An exposed tyrosine sits on a helix of the target, the Icd-like host cell division inhibitor from Gammaproteobacteria, with arginines and a stretch of beta strand nearby. An 82-residue helical minibinder lies across this site. Every structure and effect here comes from comparing computed models, not from measurement.

Target sequence: MREQPPTRHRPTLYLVYATPLADGRTVKDTVAARDEDEAYQKARELYPRDRFAVTVYLQSADDD

Starting binder: MSSKEYIKELIKKVVEENGGKPMSSKKIKKLVEKIAPDLDEAIYNFIIDEAQEFAREGMKKLDEEPLKLIEKRLDKLLARKQ

Folding the sequences together gives this model.
């Protein structure tokens, strides 16, 4: 049973997937946020709704 | 049914299934993948984004104004892919 635990002090990172509505590939990014709503708001500042579709996901190691 | 109408129906279904409650992106993604497997990544991202936006507003169903906004953005996305 003993993977090395992820540190409890690791910042909470969210994966950002930003898909341009015009030309271009989906951009992958990360943001640090307290929760998903904050992550989405930060992502929207970077990827405005009139130009991008944006989703965010809690990065990897934790379950909901 | 056209691709546009199909995608609009998927978004409406996800919003309705959500029942006006906030859901995580992970849960919405699983729901969309269950309903419509094998969609293009860009289309999934669009559907999830739209469904989340309306869920955050507490919508239990999409009325005409949100649908008009969805369609405008969807038209851009579909035009670039073909």
């Amino acid at each position: 049973m003993r993977e090395q635990p992820p540190t409890r002090h690791r910042p909470t990172l969210y994966l950002v997937y930003a898909t341009p509505l015009a030309d271009g590939r989906t951009v992958k990014d990360t943001v640090a946020a307290r929760d998903e709503d904050e992550a989405y708001q930060k992502a929207r500042e970077l990827y405005p709704r009139d130009r991008f579709a944006v989703t965010v996901y809690l990065q990897s190691a934790d379950d909901d | 049914m056209s691709s546009k109408e199909y995608i609009k129906e998927l978004i409406k279904k996800v919003v309705e299934e959500n029942g006006g409650k906030p859901m995580s992106s992970k849960k919405i993604k699983k729901l969309v993948e269950k309903i419509a497997p094998d969609l293009d990544e860009a289309i999934y991202n669009f559907i999830i984004d739209e469904a989340q936006e309306f869920a955050r507003e507490g919508m239990k169903k999409l009325d005409e104004e949100p649908l008009k906004l969805i369609e405008k953005r969807l038209d851009k996305l579909l035009a670039r892919k073909q």

The binder's third helix supplies much of the interface. Its Asn45 hydrogen-bonds to the target's strands, while its Asp49, Glu50 and Glu53 face target Tyr40, Arg44 and Arg49. The second helix rests on target Tyr57, and the fourth covers the loop around target Leu21. Each mutant is compared with the parent, meaning the best design so far, and all substitutions are in the binder.

E50Y, when placed in the parent, shifts predicted binding sharply for the worse. Binder Glu50 forms a salt bridge with target Arg49, whereas tyrosine only lies against it. Binder Asn45 also loses hydrogen bonds to target Tyr17, Ala53 and Thr55. Binder Glu53 takes over the salt bridge, but apparently cannot make up the loss.

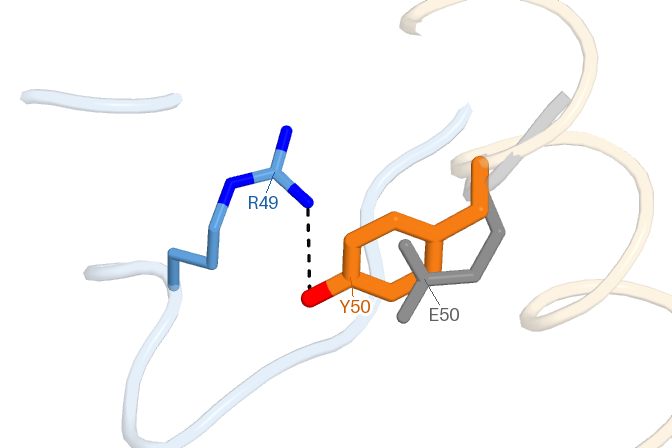
E50Y beside target Arg49, with the old side chain gray, the new one orange and the target in blue. Each close-up shows one of several predicted models, with close polar atoms joined by dashes; the discussion ignores those that don't recur across predictions.

Next is K34E, in the second helix; relative to the parent, predicted binding is about unchanged. Neither side chain keeps a contact with the target, which probably explains why the charge reversal matters so little. The parent stays.

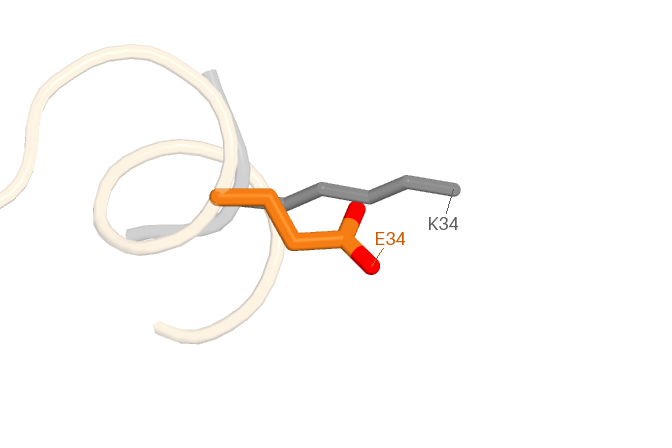
K34E, with no target residue near enough to draw.

What happens to modelled binding with S25A, K34E and E57Q together is that it goes up, and this mutant becomes the parent. Binder Ala25 gives up serine's side-chain hydrogen bonds to target Glu36 and Val56, but keeps its backbone bond to Glu36 and its contact with target Tyr57. Binder positions 34 and 57 have no lasting target contact. Alanine may help by favoring the helix, though no single substitution can be credited.

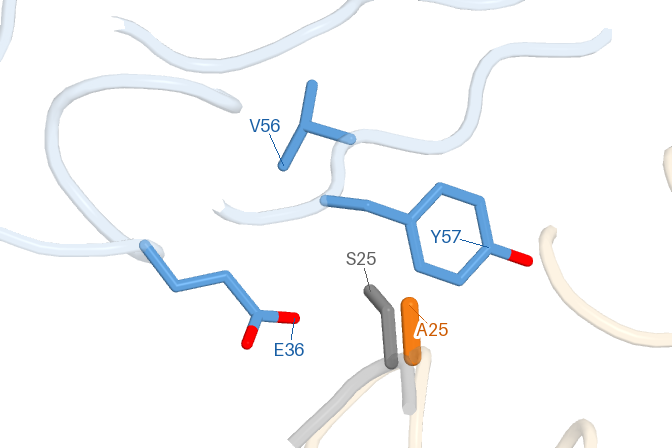
S25A with target Glu36, Val56 and Tyr57.

When D49W is introduced into the parent, predicted binding is greatly weakened. Binder Asp49 pairs with target Arg44 and hydrogen-bonds to target Tyr40 and the Val54 backbone. A bulky indole cannot accept those bonds and probably does not fit, although the mutant's placement is too uncertain to show this.

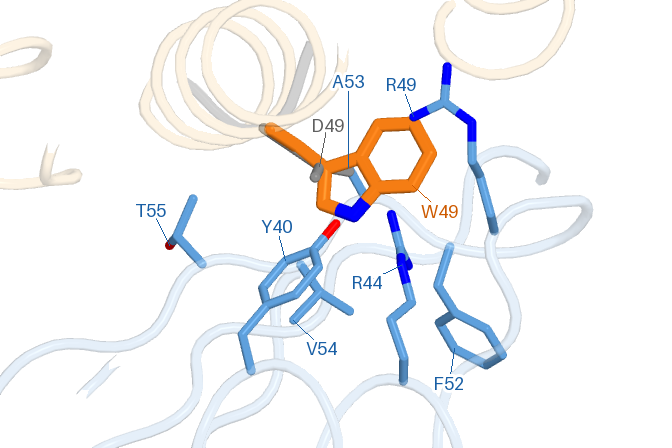
D49W overlaid on the parent's pose, among target residues including Tyr40, Arg44 and Val54.

The substitution under test is E53D, and the result is a looser predicted binder than the parent. Binder Glu53 hydrogen-bonds to target Tyr40 and lies along target Arg49. The shorter aspartate gains a salt bridge to that arginine but loses the tyrosine, suggesting that reach matters as well as charge.

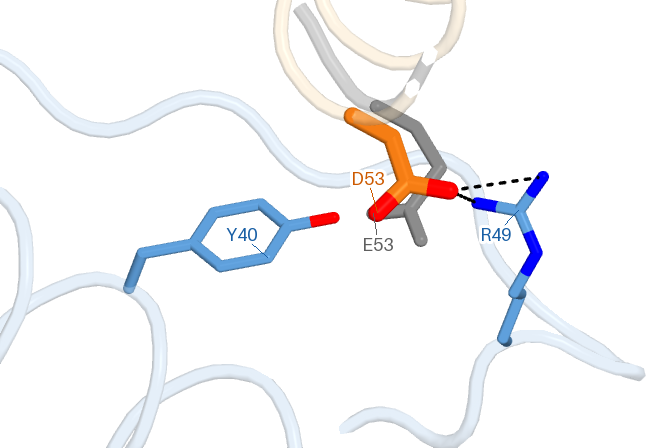
E53D with target Tyr40 and Arg49.

Placing E50Q in the parent shifts computed binding very unfavorably. Glutamine has nearly the shape of glutamate but lacks the charge to pair with target Arg49, and the mutant finds no reliable position on the target. Taken with E50Y, this points to the salt bridge as the thing that counts.

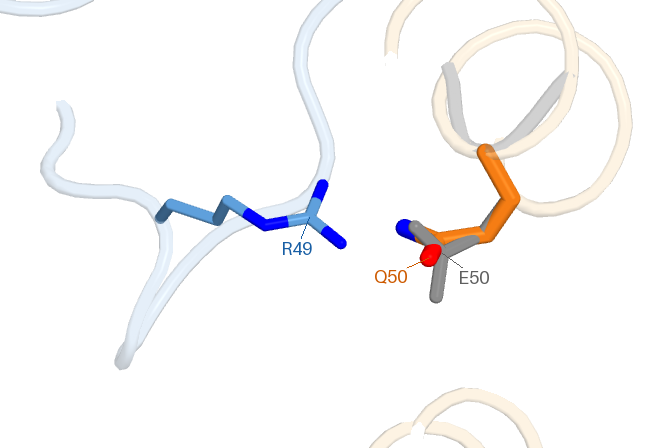
E50Q superimposed on the parent's pose, next to target Arg49.

For E53N, predicted binding deteriorates badly relative to the parent. No trustworthy arrangement emerges, so new contacts cannot be read. Asparagine is as short as aspartate and also has no charge to offer target Arg49, which may be why it fares worse still.

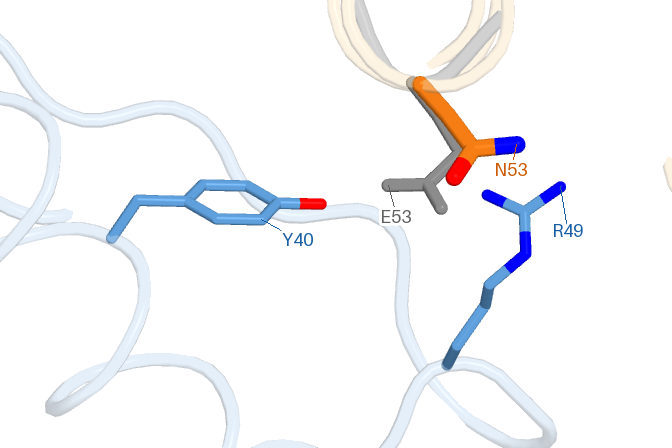
E53N laid onto the parent's pose, with target Tyr40 and Arg49.

With K26M, I48L and D49Q, expected binding goes far down. In the parent, binder Lys26 hydrogen-bonds to the backbone of target Asp64, and binder Ile48 rests on target Thr55. The mutant cannot be placed with confidence. Losing the charged network of binder Asp49 is a plausible cause, but the substitutions cannot be separated.

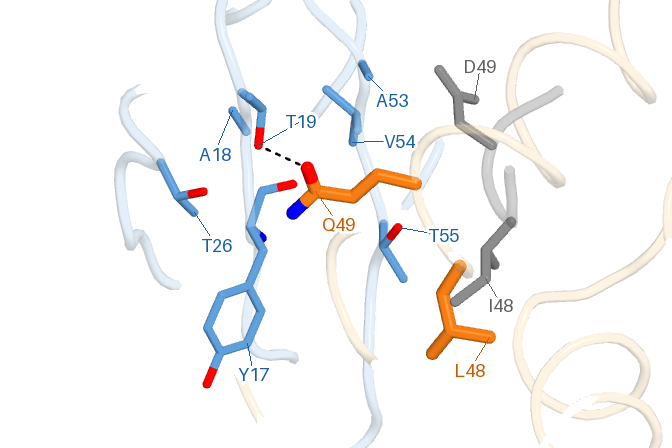
D49Q and I48L with target residues including Thr19, Ala53, Val54 and Thr55.

When E41D, R73F and R80L enter the parent, modelled binding is weakened. Binder Asp41 loses glutamate's contact with target Thr26, while binder Leu80 lies against target Ala22 and Asp23. Binder Phe73 still touches target Leu21 but cannot donate arginine's hydrogen bonds to the backbone of target Arg49 and Phe52. Those bonds may be worth the cost of keeping a positive charge near the target's arginines, though this mutant does not isolate them.

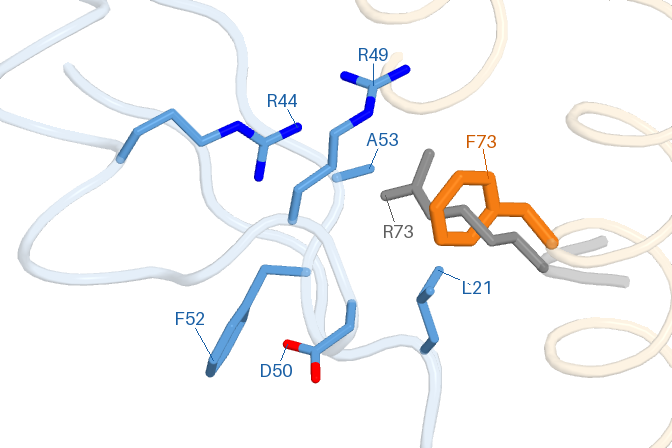
R73F with target residues including Leu21, Arg44, Arg49 and Phe52.

Here it is K26R that is evaluated, and the result is a tighter predicted binder, which becomes the parent. Lysine's hydrogen bond to the backbone of target Asp64 disappears, and the arginine only grazes target Tyr57. The contacts do not explain the gain.

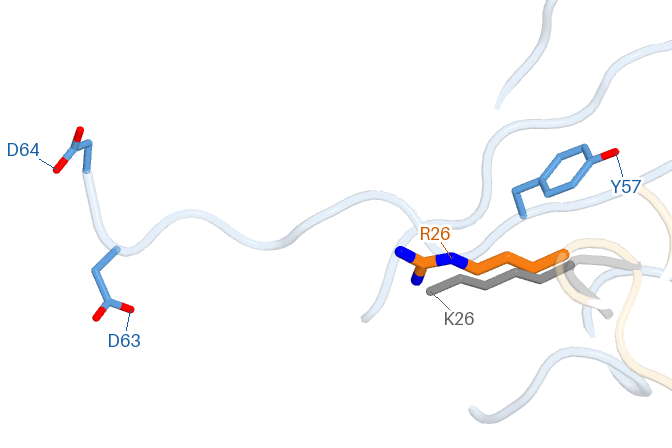
K26R with target Tyr57, Asp63 and Asp64.

N45D, E53D and K76I, placed together in the parent, shift predicted binding strongly downward. Binder Asn45 hydrogen-bonds to target Thr19 and Thr55 and to the backbone of target Tyr17 and Ala53. Aspartate keeps only the Thr19 bond, plausibly because its side chain cannot donate hydrogen bonds. Binder Asp53 again pairs with target Arg49, and binder Ile76 touches target Leu21 and Ala22. Elsewhere, packing against target Tyr57, Gly24 and Ala53 is lost. E53D is unfavorable on its own, so N45D may bear only part of the blame.

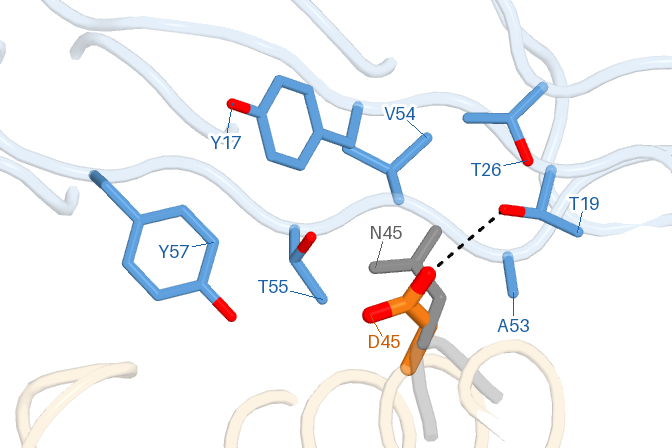
N45D with target residues including Tyr17, Thr19, Ala53 and Thr55.

Next is R80A, near the end of the fourth helix; computed binding improves, and the substitution is kept. In the starting design, binder Arg80 hydrogen-bonds to the target's loop backbone, but in this parent it merely leans on target Ala22 and Asp23. Alanine touches the same residues, perhaps without the cost of ordering a long, flexible side chain.

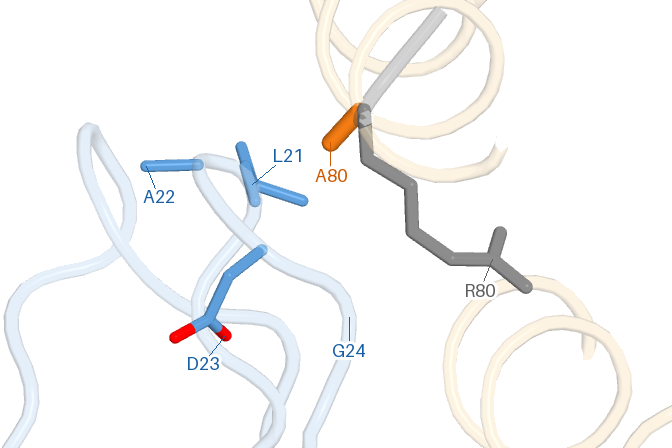
R80A beside target Leu21, Ala22, Asp23 and Gly24.

What A25N does to predicted binding is bring it down. Asparagine keeps alanine's contacts, adds packing against target Glu36 and restores a hydrogen bond to the backbone of target Val56. Binder Arg56 even gains a salt bridge to target Asp37. The contacts therefore do not account for the drop; asparagine's poorer helix propensity might.

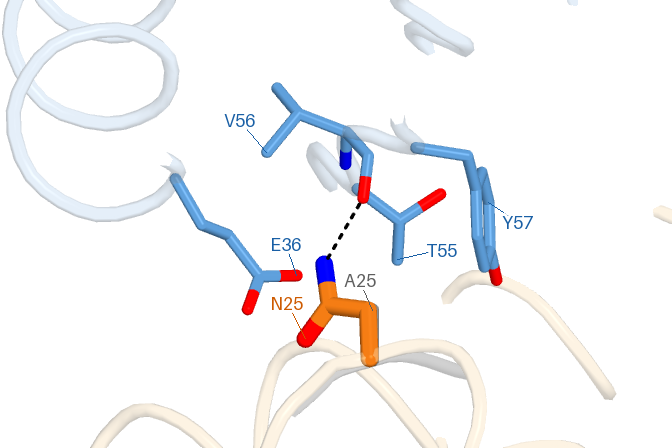
A25N with target Glu36, Thr55, Val56 and Tyr57.

When K76M is introduced, modelled binding is left essentially unchanged, and the parent stays. Both side chains lie against target Leu21, so the hydrocarbon part of lysine seems to do the job as well as methionine.

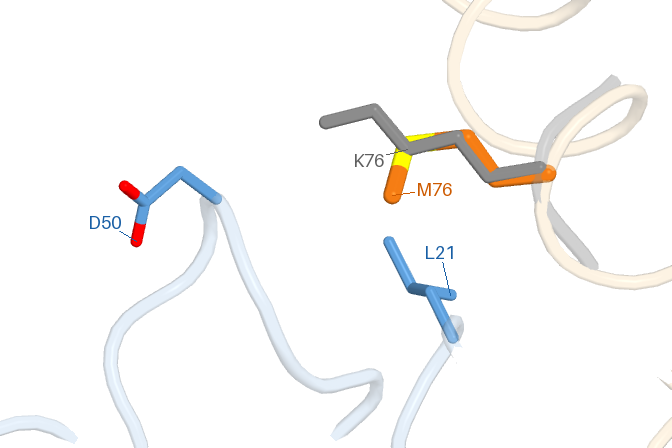
K76M with target Leu21 and Asp50.

The mutant in question is R56Q, and it is predicted to bind far more loosely than the parent. Binder Arg56 rests against target Tyr40, whereas glutamine only brushes that ring and target Asp37. Binder Glu41 also loses touch with target Thr26. Arginine's length and flat guanidinium group probably cover the ring in a way the shorter amide cannot.

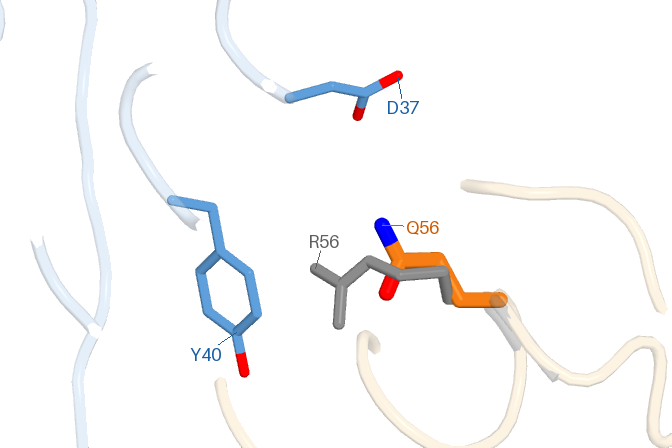
R56Q with target Asp37 and Tyr40.

F46W, when placed in the parent, causes a large unfavorable shift in expected binding. Binder Phe46 spans target Leu21 and Ala53, but tryptophan keeps only the alanine contact, and binder Arg73 loses its hydrogen bond to the backbone of target Phe52. The larger ring seems to disturb its neighbors.

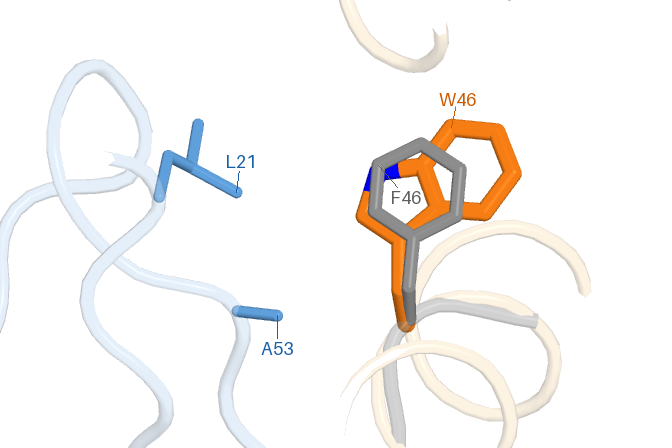
F46W with target Leu21 and Ala53.

For A42D, E53D and R56P together, predicted binding deteriorates severely, and no dependable complex emerges. All are plausible contributors. Binder position 42 gains a charge where alanine sits against target Gly24, position 53 is shortened beside target Arg49, and proline removes the arginine covering target Tyr40 while probably distorting the third helix.

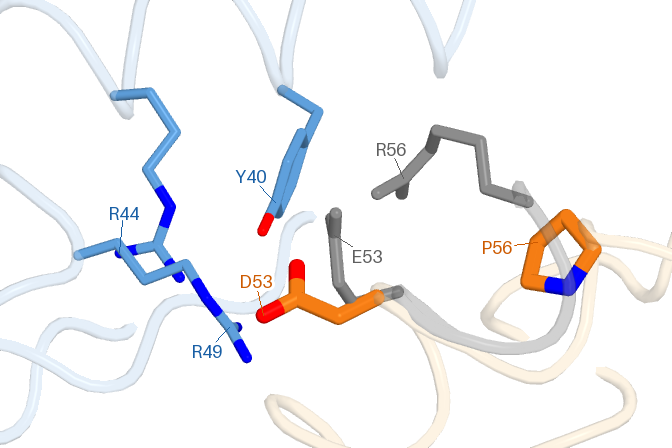
E53D and R56P overlaid on the parent's pose, with target Tyr40, Arg44 and Arg49.

The best design overall carries S25A, K26R, K34E, E57Q and R80A. It is predicted to bind far better than the start, and its interface is modelled with confidence.

Final binder: MSSKEYIKELIKKVVEENGGKPMSARKIKKLVEEIAPDLDEAIYNFIIDEAQEFARQGMKKLDEEPLKLIEKRLDKLLAAKQ

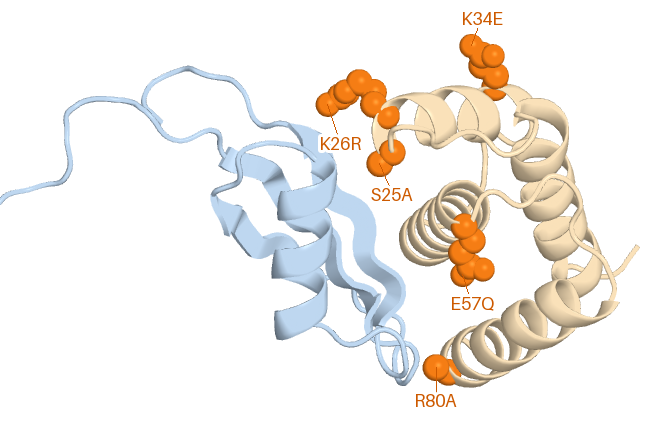
The final complex, with the target pale blue, the binder pale orange and the side chains that differ from the start as orange spheres.

Against this target, the predictions favor preserving the binding face of the third helix. That means an amide at binder position 45 to bond with the target's strands, a compact carboxylate at 49 for target Tyr40 and Arg44, and glutamates at 50 and 53 beside target Arg49. They also favor phenylalanine at binder position 46 between target Leu21 and Ala53, and arginine at 56 over target Tyr40. Binder Arg73 looks worth keeping for its bonds to the target backbone, although it, like Asn45, is only changed in combination.

The edges are more forgiving: alanine suits binder positions 25 and 80, arginine suits 26, and either lysine or methionine serves at 76. In the center, the predictions argue against bulkier aromatic rings, neutralized or shortened acids, and probably proline.